Engineer: The target is a histidine kinase from Amycolatopsis lurida, possibly a single domain of it.

Target sequence: MPMSNHDSDMSIVAQLRSINRETGMFVSGVLYDTITESDQIRFATKLADLALAIKNRVESGTHNLVLEGTVSDDGLAASDDVPPSAS

Starting minibinder: SSSEEVRRMVKRIIRKHLKRLLENLEQIDERIDESEDPEILKLIASLVEEAIKNVKIILRVRKNA

In silico complex, binder last:
Amino acid sequence: MPMSNHDSDMSIVAQLRSINRETGMFVSGVLYDTITESDQIRFATKLADLALAIKNRVESGTHNLVLEGTVSDDGLAASDDVPPSAS
Amino acid sequence: SSSEEVRRMVKRIIRKHLKRLLENLEQIDERIDESEDPEILKLIASLVEEAIKNVKIILRVRKNA
Repeated sequence: MPMSNHDSDMSIVAQLRSINRETGMFVSGVLYDTITESDQIRFATKLADLALAIKNRVESGTHNLVLEGTVSDDGLAASDDVPPSAS
Repeated sequence: SSSEEVRRMVKRIIRKHLKRLLENLEQIDERIDESEDPEILKLIASLVEEAIKNVKIILRVRKNA
């Protein structure tokens, strides 16, 4: 596995703390119109990176649930694939 | 006059979404230590998505103003 759940959780916390440290400057910069477009995009990118890290962590847990017996579309897809080119 | 009305509307929208962004981040911060719990992690994911929507609205409004 490329990263353990513990390492992913620690990375998520670290990313959130980085965002929280910058939030005051983002808010002030927007309110007083002193923030550059580049800095606005940087803040938004940190949020997007956090969202991706969380999504990957959630999907890792969801994959485990799927392996425990939630539906596999392979069975349903196989039945949709049944009309053979009955030649 | 109508330019002034647009500027006031823009400022109101920006303040509204900044407040929502701060609320999103506060709620995430309150729960982040529980992020090993799959249900809490899903809640945090939802809050981050809302935070992103608020930031995107701010960026769009500022760019178009």

Analyst: All structures and binding effects here are computed predictions, not experimental measurements.

Engineer: What does L41E do? The binder's Leu41 rests against the target's Ile54, Arg57 and Val58.

Analyst: Predicted affinity falls sharply, and no reliable bound arrangement emerges. Despite the nearby Arg57, a charge probably suits this largely hydrophobic patch poorly.

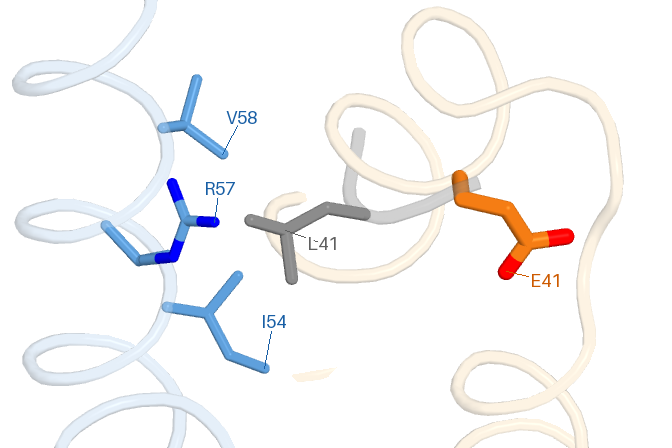
L41E laid onto the template's pose, with the old side chain gray, the new one orange and target Ile54, Arg57 and Val58 blue. In every panel, a dashed line is a polar contact in that particular model; the text counts only contacts that most of the models share.

Engineer: What about V55S with R62Y? Val55 touches target Phe26, Phe43, Ala44 and Leu47. Arg62 forms a salt bridge with target Asp33 and hydrogen bonds to Gln40 and the Val30 backbone.

Analyst: The pair comes out far behind in the prediction, with its placement uncertain. Serine gives up hydrophobic surface and tyrosine gives up a charge, so either could be responsible.

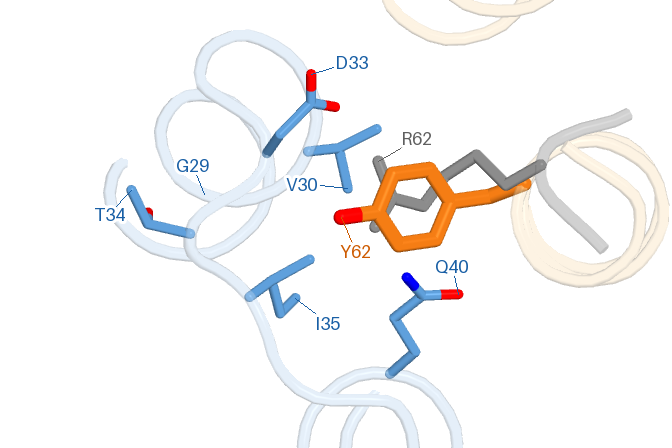
R62Y near target Val30, Asp33, Ile35 and Gln40.

Engineer: And L18Q with L25I? Leu18 lies against target Phe26, Val27, Val30 and Leu31, and Leu25 against Ile19 and Thr23.

Analyst: Computed binding goes down steeply, leaving no dependable pose. A polar amide may fit badly among those nonpolar residues, though isoleucine's different branching could also contribute.

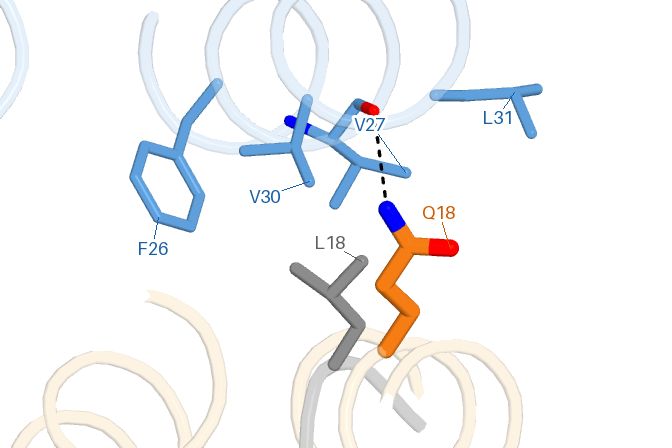
L18Q beside target Phe26, Val27, Val30 and Leu31.

Engineer: Ser35, in the binder's loop, only grazes target Asp9. How does S35E fare?

Analyst: It is predicted to destabilize the complex greatly. Glu35 presses against Asp9, suggesting repulsion between like charges. Elsewhere, binder Arg62 gains a hydrogen bond to the target's Ile35 backbone and Lys63 a salt bridge to Glu37, while Leu41 loses contact with Ile54 and Arg62 no longer rests against Val30.

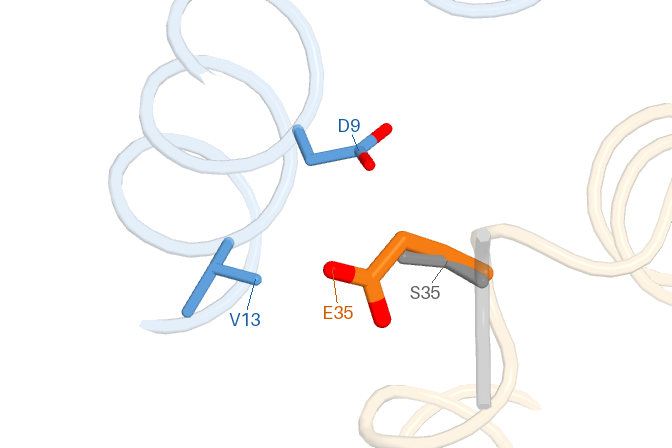
S35E with target Asp9 and Val13.

Engineer: Ile58 touches target Val30. What happens with I58Y?

Analyst: Predicted affinity decreases greatly, and the binder has no trustworthy placement. The tyrosine ring may be too bulky for this spot.

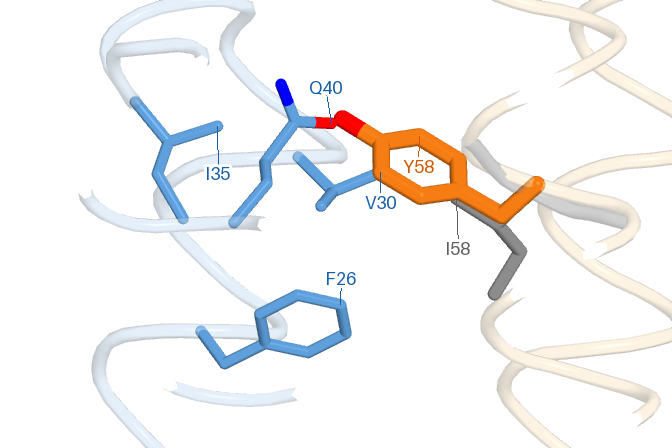
I58Y laid onto the template's pose, near target Phe26, Val30, Ile35 and Gln40.

Engineer: Suppose E36R accompanies R62Y. Glu36 sits near the like-charged target Asp9, and Arg62 pairs with Asp33.

Analyst: That candidate comes out far behind in the prediction, without a settled pose. Arg36 could in principle relieve repulsion, but any benefit may be hidden by the loss of Arg62.

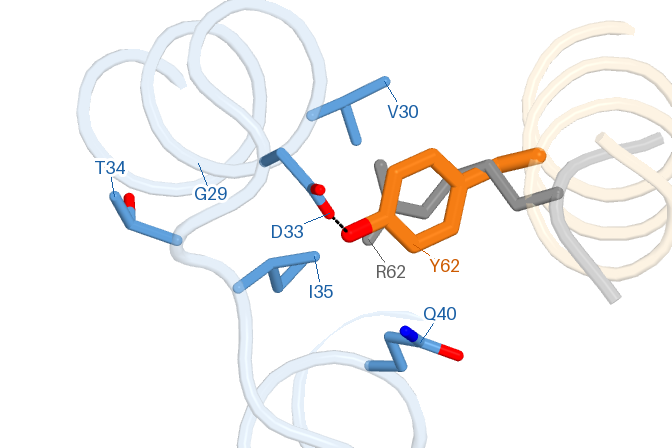
R62Y alongside target Val30, Asp33, Ile35 and Gln40.

Engineer: Asp29 hydrogen bonds to target Asn20. What does D29N change?

Analyst: Predicted affinity rises, and this candidate becomes the template. The pose shifts, with Asn29 keeping the bond to Asn20 and also touching Leu16. A neutral amide is plausibly easier to bury beside leucine than a carboxylate.

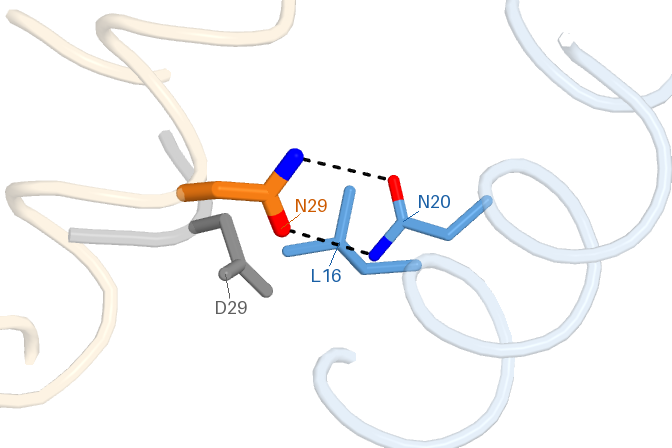
D29N with target Leu16 and Asn20.

Engineer: How about A45F with L59I? Ala45 just brushes target Ile54, and Leu59 rests against Gln40.

Analyst: Computed binding goes up, so both join D29N in the template. Phe45 covers target Ala51, Ile54 and Lys55, while Ile59 stays against Gln40. The added coverage might help, but neither mutation can take the credit alone.

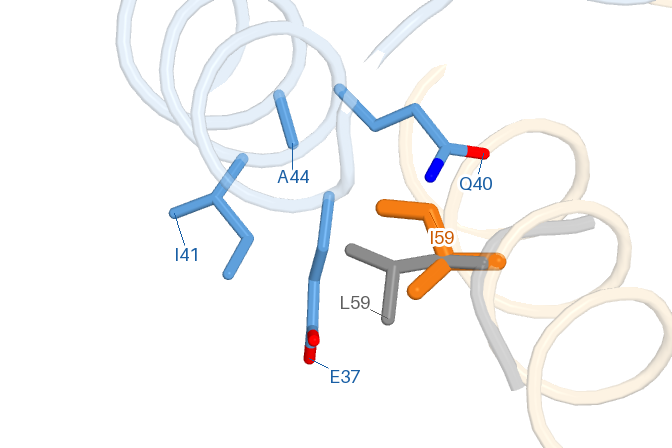
L59I among target Glu37, Gln40, Ile41 and Ala44.

Engineer: Glu34, in the loop, has no lasting contact with the target. What about E34Q?

Analyst: Predicted affinity is essentially unchanged, and the template stays. Gln34 finds no steady partner either, so this charge seems unimportant.

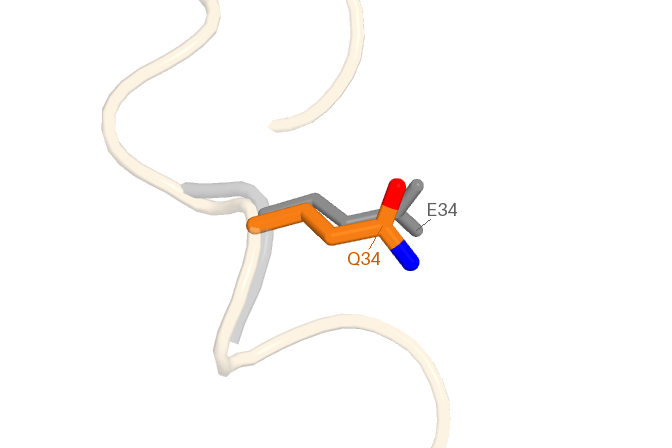
E34Q, with no target residue close enough to draw.

Engineer: What of L25M with I32R? In the template, Leu25 touches target Thr23 and Ile32 touches Leu16.

Analyst: Together they are predicted to destabilize the complex severely, and the pose becomes uncertain. A charge against Leu16 is a plausible cause, although the more flexible methionine may share the blame.

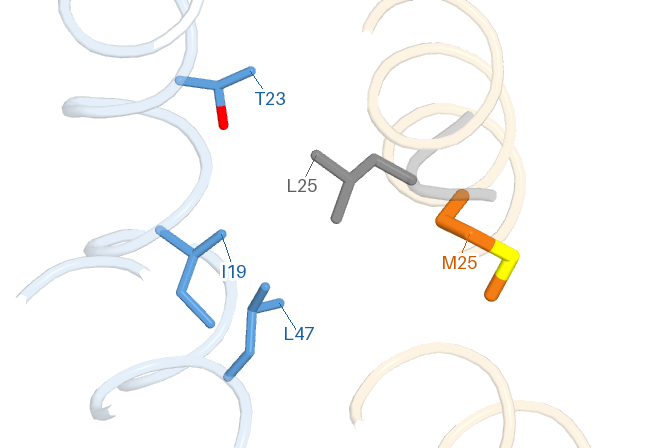
L25M laid onto the template's pose, near target Ile19, Thr23 and Leu47.

Engineer: Glu49 makes glancing contact with target Ala51. How does E49D do?

Analyst: It comes out about level in the prediction and is not kept. The shorter Asp49 loses that steady contact, which apparently contributes little.

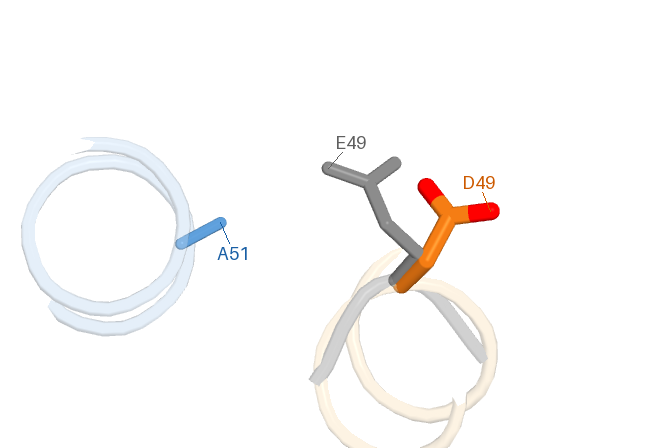
E49D near target Ala51.

Engineer: And I32F with I59P? Ile32 meets target Leu16, and Ile59 meets Gln40.

Analyst: Predicted affinity falls a long way, with no credible bound arrangement. Proline lacks the backbone hydrogen a helix needs and probably disrupts the binder's second helix. Phenylalanine could also crowd the Leu16 patch.

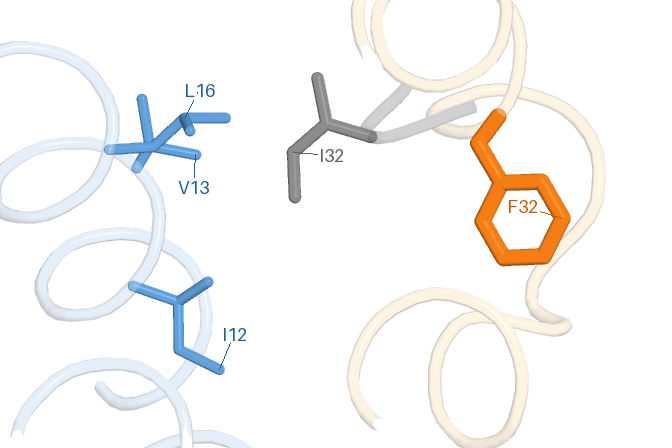
I32F laid onto the template's pose, beside target Ile12, Val13 and Leu16.

Engineer: Ile28 also leans on target Leu16. What does I28F do?

Analyst: Computed binding goes down. Phe28 still touches Leu16, and binder Arg62 regains contact with Val30, so the contacts do not explain the loss. The ring may simply fit less well.

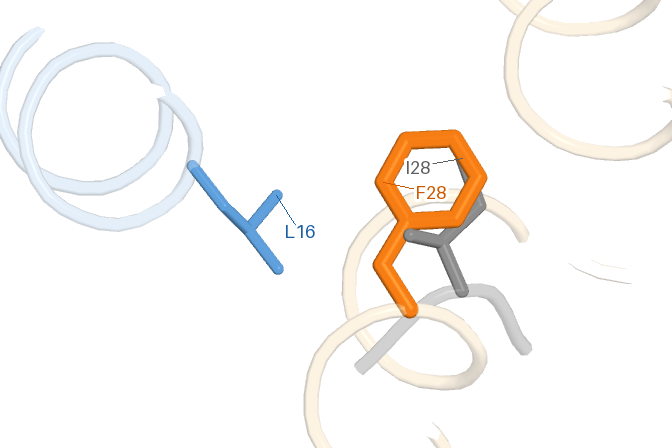
I28F beside target Leu16.

Engineer: What about I28L, at that same contact with Leu16?

Analyst: Predicted affinity holds roughly steady, so the template keeps Ile28. Leucine shows the same contacts as phenylalanine, including the one Arg62 regains. This suggests that a medium aliphatic side chain suits the position better than a ring.

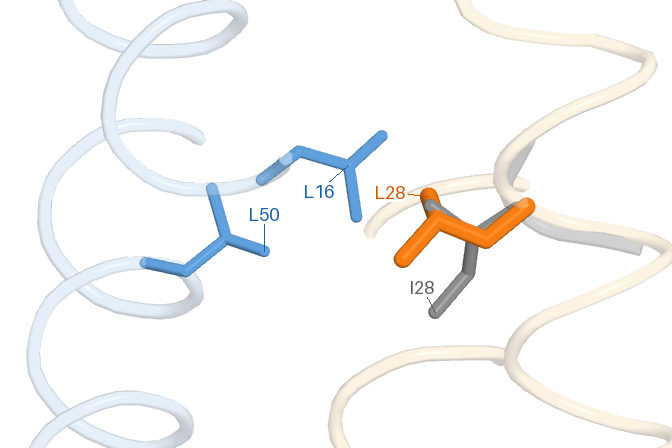
I28L with target Leu16 and Leu50.

Engineer: Phe45 covers target Ala51, Ile54 and Lys55. What happens with F45E?

Analyst: Computed binding hardly moves, and Phe45 stays. Glu45 loses Ala51 but still reaches Ile54 and Lys55, whose positive charge may make it tolerable. The ring appears dispensable, leaving the source of the earlier paired gain unresolved.

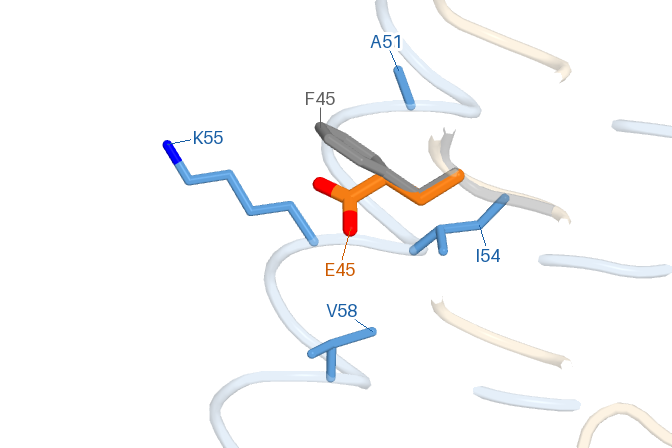
F45E near target Ala51, Ile54, Lys55 and Val58.

Engineer: Val10 has no persistent target contact. How does V10K fare?

Analyst: It is predicted to leave the complex about as stable, and is not adopted. Lys10 also stays clear of the target, which likely explains the indifference.

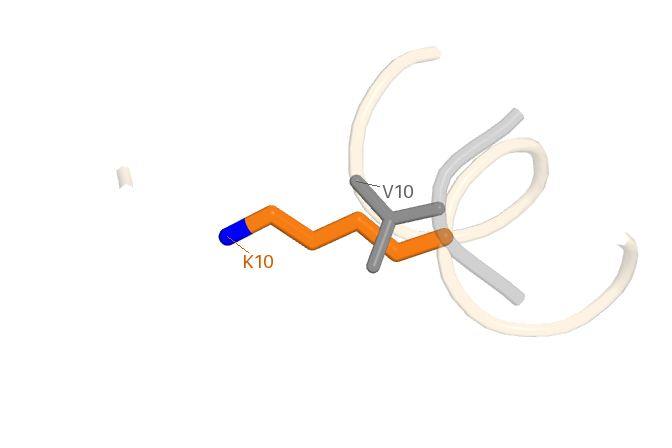
V10K, with no target residue within drawing range.

Engineer: What about L41I, where Leu41 meets target Ile54, Arg57 and Val58?

Analyst: The candidate is about even in the prediction, so Leu41 remains. Ile41 keeps Ile54 and Val58 but loses Arg57, and binder Lys42 loses Val58. Given the glutamate result, hydrophobic character seems to matter more here than exact shape.

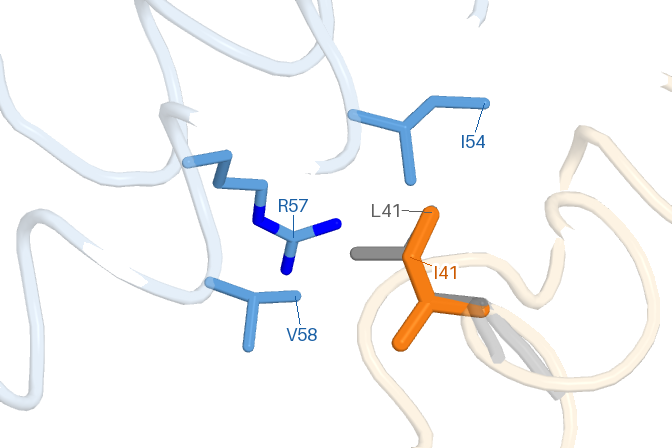
L41I with target Ile54, Arg57 and Val58.

Engineer: And L18Y with K63Q? Leu18 sits against target Phe26, Val27, Val30 and Leu31, while Lys63 forms a salt bridge with Glu37.

Analyst: Predicted affinity decreases steeply, and no convincing pose appears. Tyrosine may be too large or polar for that patch, and glutamine cannot form the salt bridge. Their effects cannot be separated.

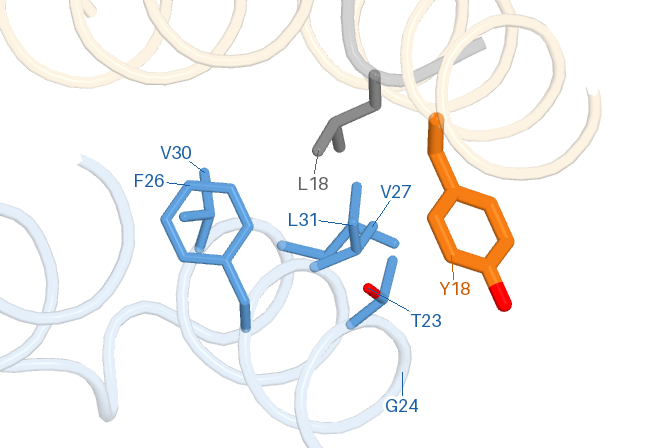
L18Y near target Phe26, Val27, Val30 and Leu31.

Engineer: What does R62Y do alone? In the template, Arg62 forms a salt bridge with target Asp33, and both touches and hydrogen bonds to Gln40.

Analyst: It comes out far behind in the prediction. Tyr62 touches target Val30, Asp33, Ile35 and Gln40 and hydrogen bonds to Asp33, while binder Ile58 gains Phe26 and Ile52 loses Ala48. The broader contact apparently cannot replace the salt bridge and the bond to Gln40. This mutation could also account for both earlier pairs containing it.

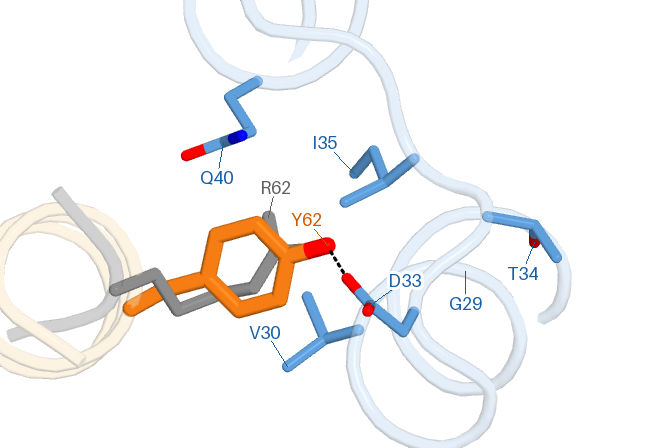
R62Y among target Val30, Asp33, Ile35 and Gln40.

Engineer: Which design is best overall?

Analyst: The template carrying D29N, A45F and L59I comes out far ahead of the start in the prediction, with a confidently modelled interface.

Its sequence: SSSEEVRRMVKRIIRKHLKRLLENLEQINERIDESEDPEILKLIFSLVEEAIKNVKIIIRVRKNA

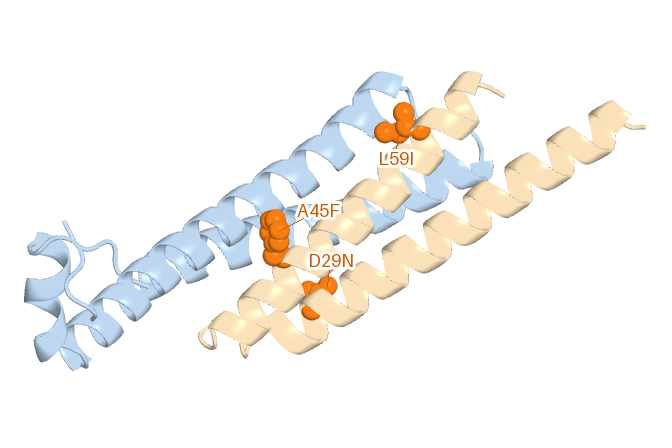
The final complex, with the target pale blue, the binder pale orange and side chains that differ from the start as orange spheres.

Engineer: What does this target want from a binder?

Analyst: The predictions favor two helices laying nonpolar side chains along the target's helices. On the first, binder Leu18, Leu21 and Leu22 cover the patch around target Phe26 and Val27, Leu25 meets Thr23, and Ile28 and Ile32 meet Leu16. On the second, Leu41 meets Ile54 and Val58, residues 48, 51, 52 and 55 surround Leu47, and Ile58 meets Val30. Several of these assignments rest on modelled contacts or paired mutations alone.

Leucine or isoleucine suits binder positions 28 and 41. The favored polar partners are a neutral amide at 29 for target Asn20 and arginine at 62 for Asp33 and Gln40, while Lys63 pairs with Glu37. Positions 10, 34, 45 and 49 tolerate the substitutions tried.

The predictions disfavor glutamate at 41 or at 35 beside target Asp9, phenylalanine at 28, and tyrosine at 58 or 62. Paired mutations argue more tentatively against polar groups at 18 and 55, arginine or phenylalanine at 32, and proline within the second helix.